Designing a minibinder against an ABM domain protein

The target is an ABM domain-containing protein from Pseudomonadota. Its binding site spans a helical surface rich in polar and acidic side chains and a neighbouring strand that offers hydrophobic side chains and exposed backbone.

Target sequence: MDDFYVLAVLYAKPGREAELREKLRAVVEPSRCDAGNLRYELFEQKDDPRRFVFVEHWENPAAQEAHHTQSEHIRRFQEDGSDAVERVELFYRMTLVS

Starting binder, 80 residues: SMSREEKRRRGLELLELLGAAYEELRAAGEEDYSSPEVREAFLELSRIYGENPEAISEKDNSPIFLFYYNVFASRVKKLQ

Computed backbone of the complex, before any changes:
Amino acid sequence: MDDFYVLAVLYAKPGREAELREKLRAVVEPSRCDAGNLRYELFEQKDDPRRFVFVEHWENPAAQEAHHTQSEHIRRFQEDGSDAVERVELFYRMTLVS
Amino acid sequence: SMSREEKRRRGLELLELLGAAYEELRAAGEEDYSSPEVREAFLELSRIYGENPEAISEKDNSPIFLFYYNVFASRVKKLQ
Repeated sequence: MDDFYVLAVLYAKPGREAELREKLRAVVEPSRCDAGNLRYELFEQKDDPRRFVFVEHWENPAAQEAHHTQSEHIRRFQEDGSDAVERVELFYRMTLVS
Repeated sequence: SMSREEKRRRGLELLELLGAAYEELRAAGEEDYSSPEVREAFLELSRIYGENPEAISEKDNSPIFLFYYNVFASRVKKLQ
């Protein structure tokens, strides 16, 4: 198993935090059903509610790539939810150290 | 101002340019997908489709590149 973690941060447009929160929440459970997903969690930063953080764990990099490029719930978010996103602040592909 | 058809045609041209740049950068093993050519193409797409051009980072890795690429591909599709 090639353990593979993702930390992804999206920043909402001002005044659209609640909209983005709901649209991002909608991808969580379907993403947990994507092949190879081990963990898929959505967080909102306490000090800045415009900032949303995904913590993901996948069996291997190919599973995450298939999720990101092929899943209908991700495609739907890009079509309908991305308008509330001001920017993607970071996307880290990580290996567990300890 | 651009007509609907002109926006669609130019959008498709820019997406084709970005797709070719992506494949070249990936084949070269690059981690930085924010060349001046890529940035200018995304900025032009932002102007055509009403997105905020300041939101596009100067340092993009391939997942961030693909996010914006797919956003604009969706915008071009909606103009049909």

At the start, the binder's third helix makes most of the contacts: Pro63, Ile64 and Phe67 lie against a patch that includes target Val88 and Phe91. Binder Asn61 and Tyr68 hydrogen-bond to the backbone of target Phe91 and Val88, respectively. Each variant is compared with its parent, the best design so far. All structures and binding effects are computed, and only experiments could confirm them.

1. The Asn61Tyr and Asn70Tyr variant, modelled with the target, appears to bind more weakly and is dropped. In the parent, Asn61 bonds to the backbone of target Phe91, and Asn70 rests against target Gln78. Bulky rings may not fit in place of these small amides, but the variant cannot be placed reliably, and neither mutation can be blamed alone.

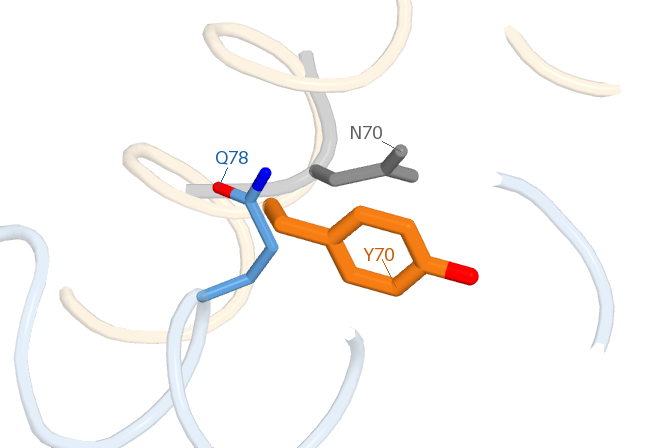
Asn70Tyr beside target Gln78, with the old side chain gray, the new one orange and the target blue. Only one of the repeated predictions is pictured each time, with dashes for its possible hydrogen bonds; the text counts only contacts that most of the models share.

2. If the binder takes on Pro63Ser, Val71Ile and Arg75Leu, its predicted engagement is impaired, so the parent stays. Pro63 nestles against target His68, Phe91 and Arg93, whereas binder Val71 and Arg75 only graze the surface. Losing the proline ring's packing is a plausible cost, though no dependable complex emerges to show it.

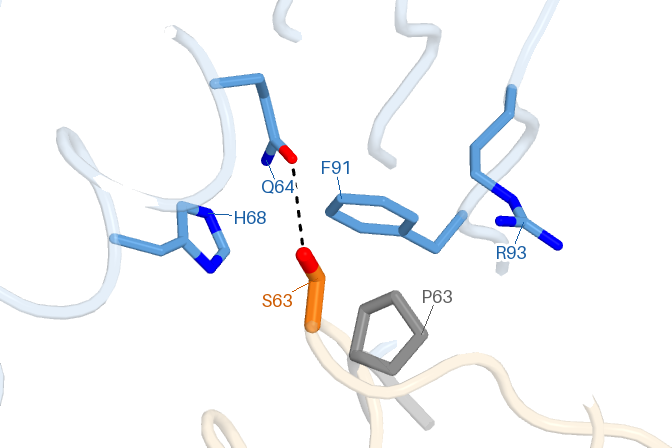
Pro63Ser with target Gln64, His68, Phe91 and Arg93.

3. In a word, the prediction for Asn70Thr, Ser74Tyr and Arg75His is worse, and they are discarded. The original residues face target Gln78, Glu79, Ser82 and Asp83. Giving up a positive charge near this acidic stretch could hurt, as could a β-branched threonine within a helix, but the new contacts are uncertain.

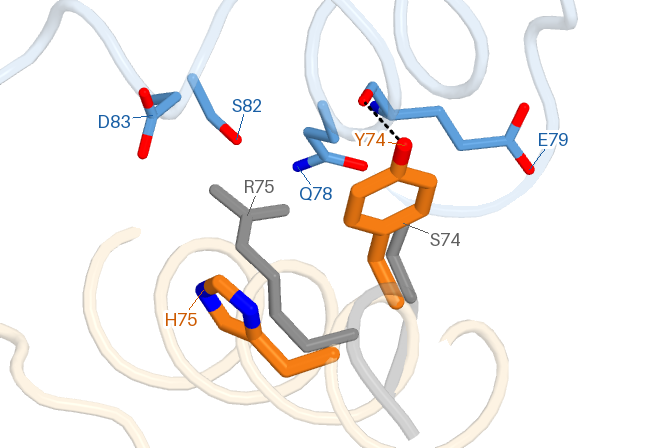
Ser74Tyr and Arg75His with target Gln78, Glu79, Ser82 and Asp83.

4. Modelled in complex, the Gly19Lys and Phe67Tyr variant seems a stronger binder and becomes the parent. The ring at position 67 keeps target Val88 but trades Ser82 and Val85 for Phe77 and Gln78, a partly polar setting that may suit tyrosine. Binder Arg26 gains a salt bridge to target Glu65, and binder Val71 settles against target Ser82. Position 19 makes no lasting contact, yet replacing glycine could steady the first helix, so either mutation may contribute.

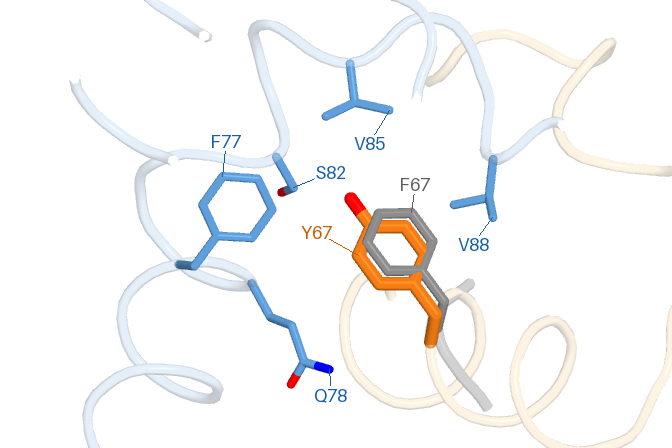
Phe67Tyr with target Phe77, Gln78, Ser82, Val85 and Val88.

5. With Pro63Asp and Ser74His, engagement is expected to be roughly preserved, and the parent is retained. Asp63 stays against target Phe91 and forms a salt bridge with Arg93, while packing replaces a backbone hydrogen bond to target His68. His74 reaches target Gln78 as well as Glu79, but binder Lys78 loses a salt bridge to target Asp80. Gains and losses may cancel.

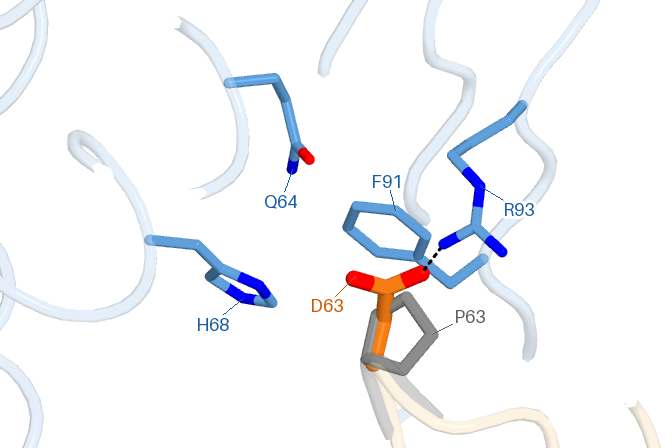
Pro63Asp with target Gln64, His68, Phe91 and Arg93.

6. The computed verdict on Asp60Ile is better, and it is carried forward. Neither side chain at this loop position touches the target steadily. The binder even loses the Arg26 and Lys78 salt bridges and the packing of Tyr68 against target Val88, so the contacts do not explain the gain.

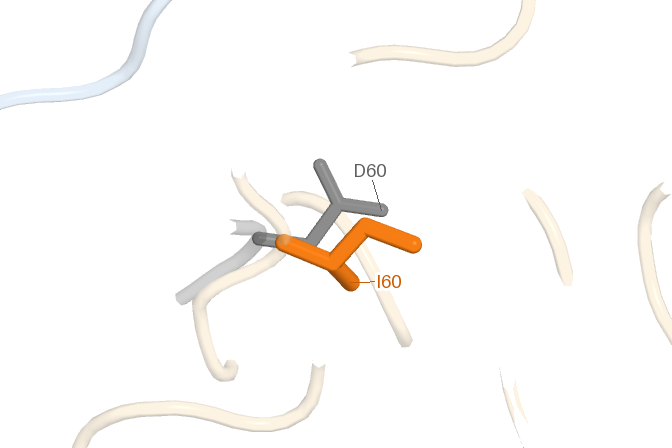
Asp60Ile, with no target residue near enough to draw.

7. The Leu66Phe and Asn70Asp variant is modelled as a far weaker binder and is set aside. Leu66 and Asn70 only brush target Thr69 and Gln78, respectively, and the variant has no trustworthy placement. Phenylalanine might crowd the interface, or aspartate might be repelled by nearby target Glu79.

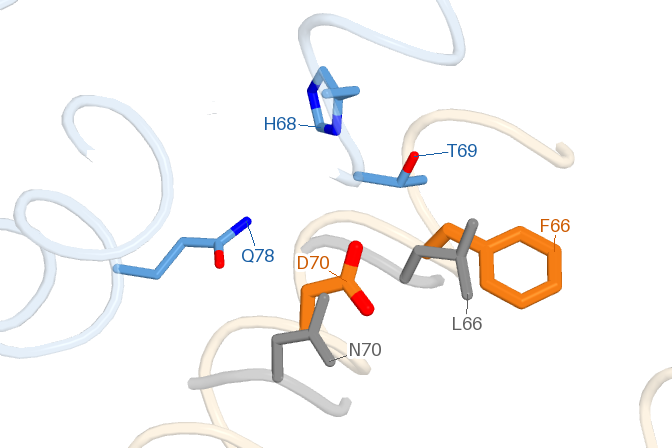
Leu66Phe and Asn70Asp with target His68, Thr69 and Gln78.

8. If the binder takes on Ser46Ala, Tyr49Phe, Ser62Ala and Leu66Glu, its predicted engagement is enhanced, giving a new parent. Only position 66 holds a target contact: where leucine skimmed target Thr69, glutamate lies against both His68 and Thr69. It also approaches the like charge of target Glu65, which the restored salt bridge from binder Arg26 may offset. The other mutations could act through the fold, so the credit cannot be assigned.

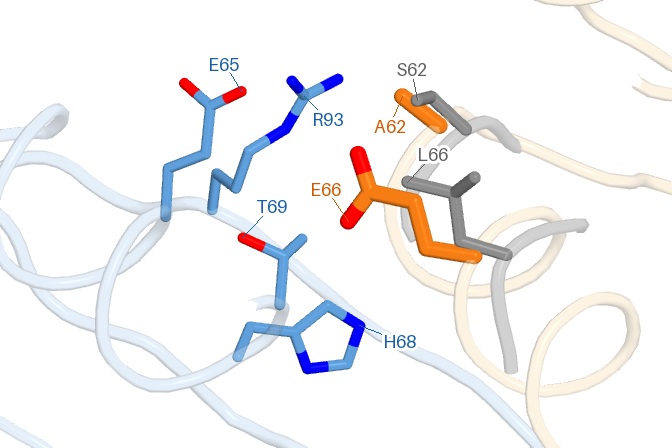
Leu66Glu and Ser62Ala with target Glu65, His68, Thr69 and Arg93.

9. Summed up briefly, the prediction for Glu54Trp and Pro63Tyr is far worse, and the parent stands. Trp54 gives up a faint contact with target Arg87. Tyr63 lies against target Gln64, Phe91 and Arg93 but loses proline's packing and backbone hydrogen bond with His68. Binder Ile64, Glu66 and Tyr67 also lose contacts, suggesting that the large ring displaces the helix.

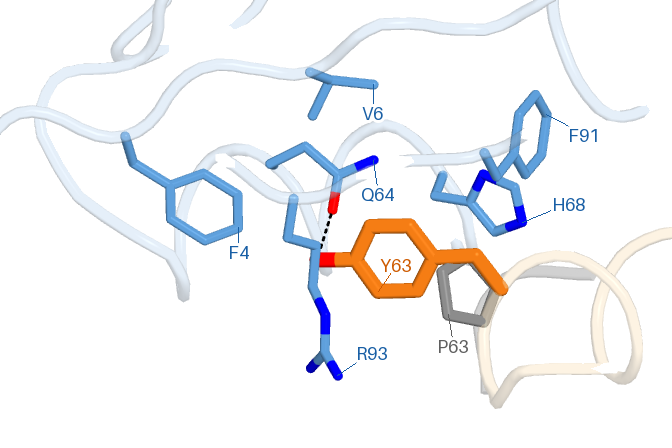
Pro63Tyr with target residues including Gln64, His68, Phe91 and Arg93.

10. The Leu43Lys, Ser57Pro and Ser74Leu variant looks a stronger binder in the modelled complex and takes over as parent. Leu74 covers target Gln78 in addition to Glu79. Pro57 gives up serine's hydrogen bond to the backbone of target Val88 but may stiffen the loop, where binder Ala55 now meets target Glu86. Position 43 has no steady contact. The gain comes although binder Ile64 and Lys78 lose their holds on target Val88 and Glu79, respectively.

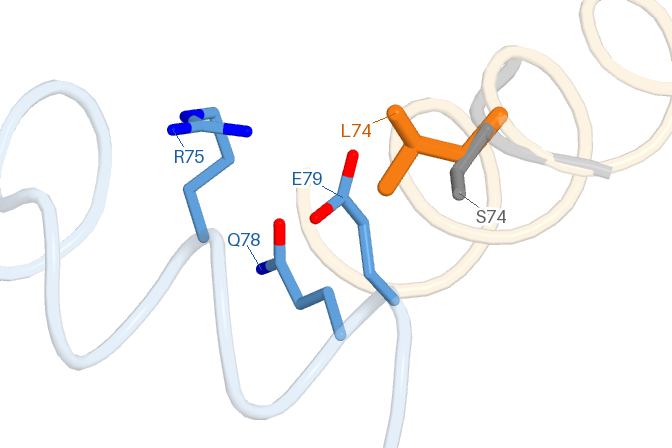
Ser74Leu with target Arg75, Gln78 and Glu79.

11. With Tyr68Met alone, engagement is expected to be severely impaired, so tyrosine stays. Tyr68 both presses against target Val88 and hydrogen-bonds to its backbone. Methionine does neither, and binder Arg75 also loses a hydrogen bond to target Ser82. This single mutation suggests that the site needs a rigid ring presenting a hydroxyl to the strand, which a flexible hydrophobic chain cannot supply.

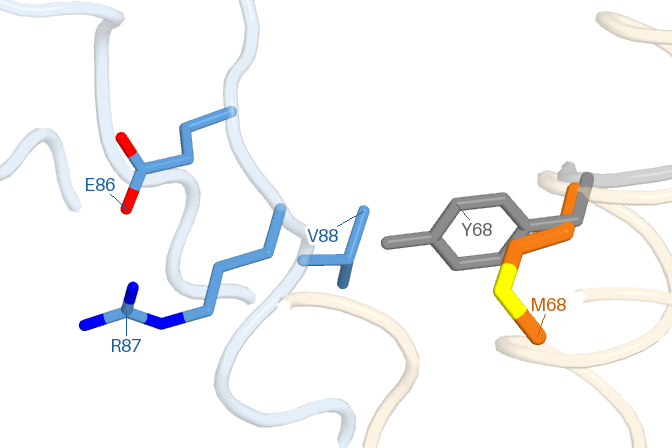
Tyr68Met with target Glu86, Arg87 and Val88.

12. The computed verdict on Ala55Leu, Ile64Pro and Tyr68Glu is much worse, and none is kept. In the parent, these positions touch target Glu86, Phe91 and Val88, respectively, but the variant finds no convincing arrangement. Losing Tyr68 may be enough, and proline could also distort the helix.

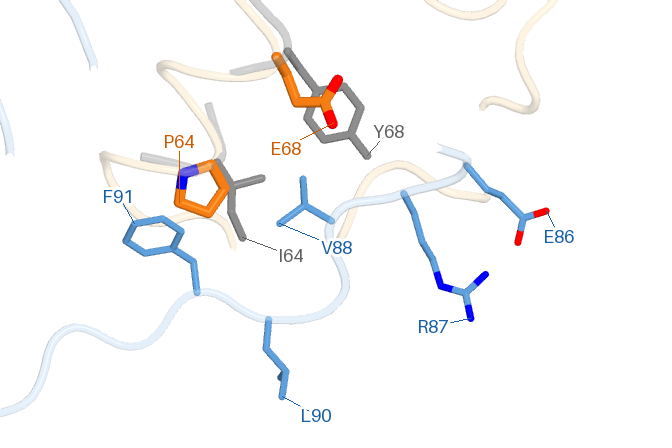
Ile64Pro and Tyr68Glu with target Glu86, Arg87, Val88, Leu90 and Phe91.

13. The Pro63Tyr and Tyr67Trp variant, as modelled, seems a weaker binder and is dropped. Tyr63 again loses target His68 while touching Phe91 and Arg93. Trp67 keeps target Val88 but exchanges Gln78 for Ser82, and binder Arg26 loses its salt bridge. Either larger ring may fit less well.

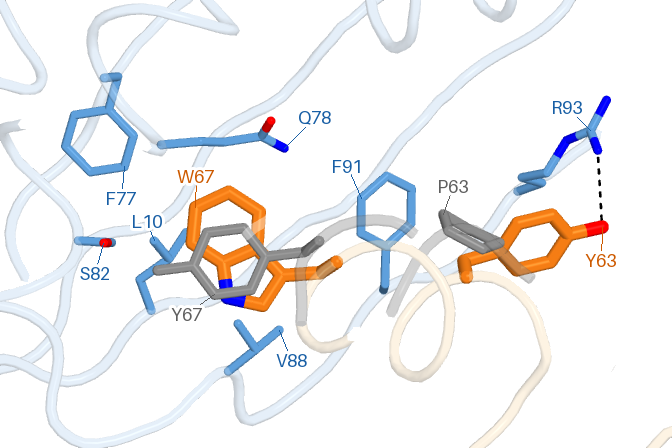
Pro63Tyr and Tyr67Trp with target residues including Gln78, Ser82, Val88, Phe91 and Arg93.

14. If the binder reverts through Leu74Ser, its predicted engagement is about the same, and the parent keeps leucine. Serine touches target Glu79 but not Gln78, while binder Lys78 regains its hydrogen bond to the Glu79 backbone. The gain in variant 10 therefore probably owes more to Leu43Lys or Ser57Pro.

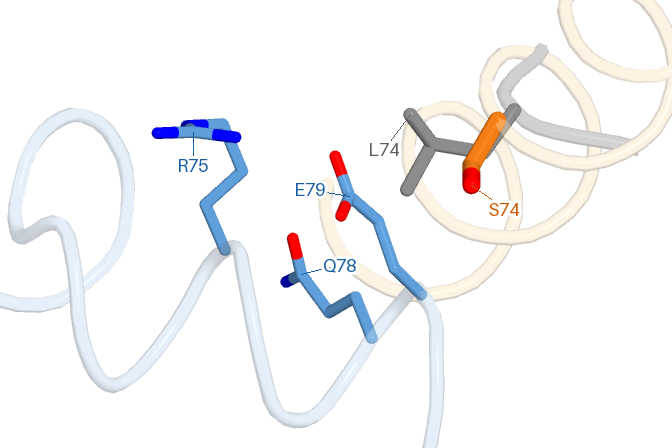
Leu74Ser with target Arg75, Gln78 and Glu79.

15. In short, the prediction for Arg26Lys, Glu51Lys and Tyr68Arg is far worse, leaving the parent in place. Arg26 and Glu51 form salt bridges with target Glu65 and Lys13, respectively, and the new contacts cannot be modelled reliably. Lys51 might repel target Lys13, but the loss of Tyr68 could itself explain the result.

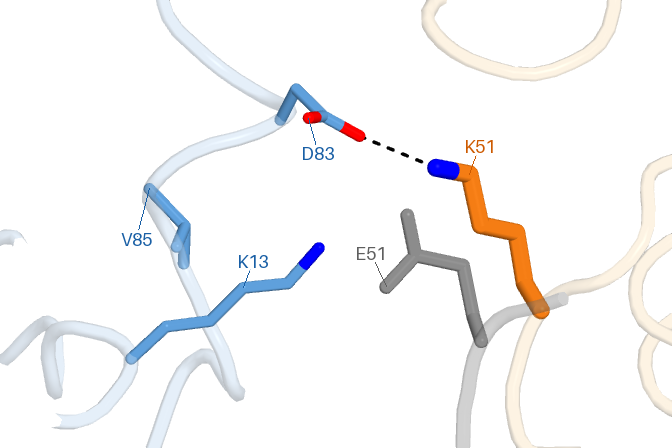
Glu51Lys with target Lys13, Asp83 and Val85.

16. The Glu51Asp, Tyr68Ser and Asn70Asp variant is modelled as a much weaker binder and is discarded. Asp51 keeps the bridge to target Lys13, and position 70 still only grazes target Gln78. Ser68 loses both interactions with target Val88, making it the likeliest cause. Other contacts rearrange, with binder Arg26 losing its salt bridge and binder Arg75 gaining one to target Asp83.

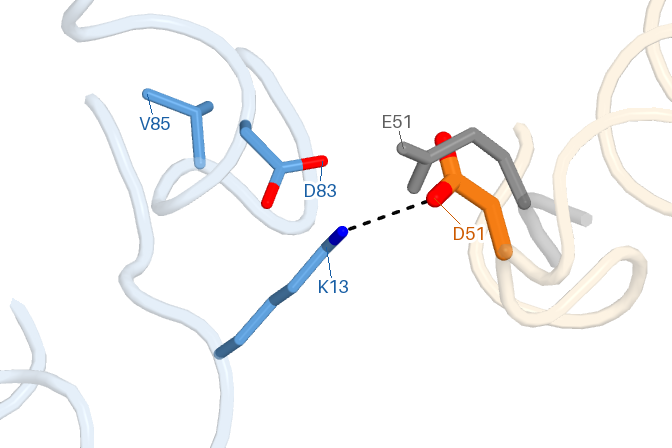
Glu51Asp with target Lys13, Asp83 and Val85.

The best design is variant 10, which also inherits the mutations of variants 4, 6 and 8. Its interface is confidently modelled, and it is predicted to bind far better than the start.

Final sequence: SMSREEKRRRGLELLELLKAAYEELRAAGEEDYSSPEVREAFKELARIFGENPEAIPEKINAPIFEYYYNVFALRVKKLQ

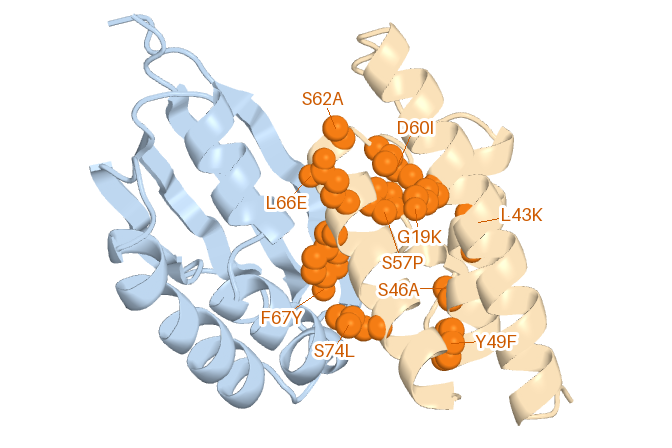
The final complex, with the target pale blue, the binder pale orange and side chains that differ from the start as orange spheres.

The predictions favor a binder that grips the target's strand through both backbone hydrogen bonds and packing. The clearest requirement is tyrosine at binder position 68, facing target Val88. Around target Phe91, the favored design keeps Asn61 for hydrogen bonding, hydrophobic Ile64 and compact Pro63, where aspartate may also serve. Tyr67 spans target Val88 and Gln78, and Glu66 meets target His68 and Thr69, although neither mutation is tested alone. Binder Arg26 and Glu51 complement the charges of target Glu65 and Lys13, while position 74 accepts leucine or serine. Residues without steady target contact also matter, as Ile60 shows.

Above all, the predictions argue against replacing Tyr68. With less certainty, because these mutations come in groups, they also disfavor tyrosine or serine at binder position 63 and tyrosine, threonine or aspartate in place of Asn70.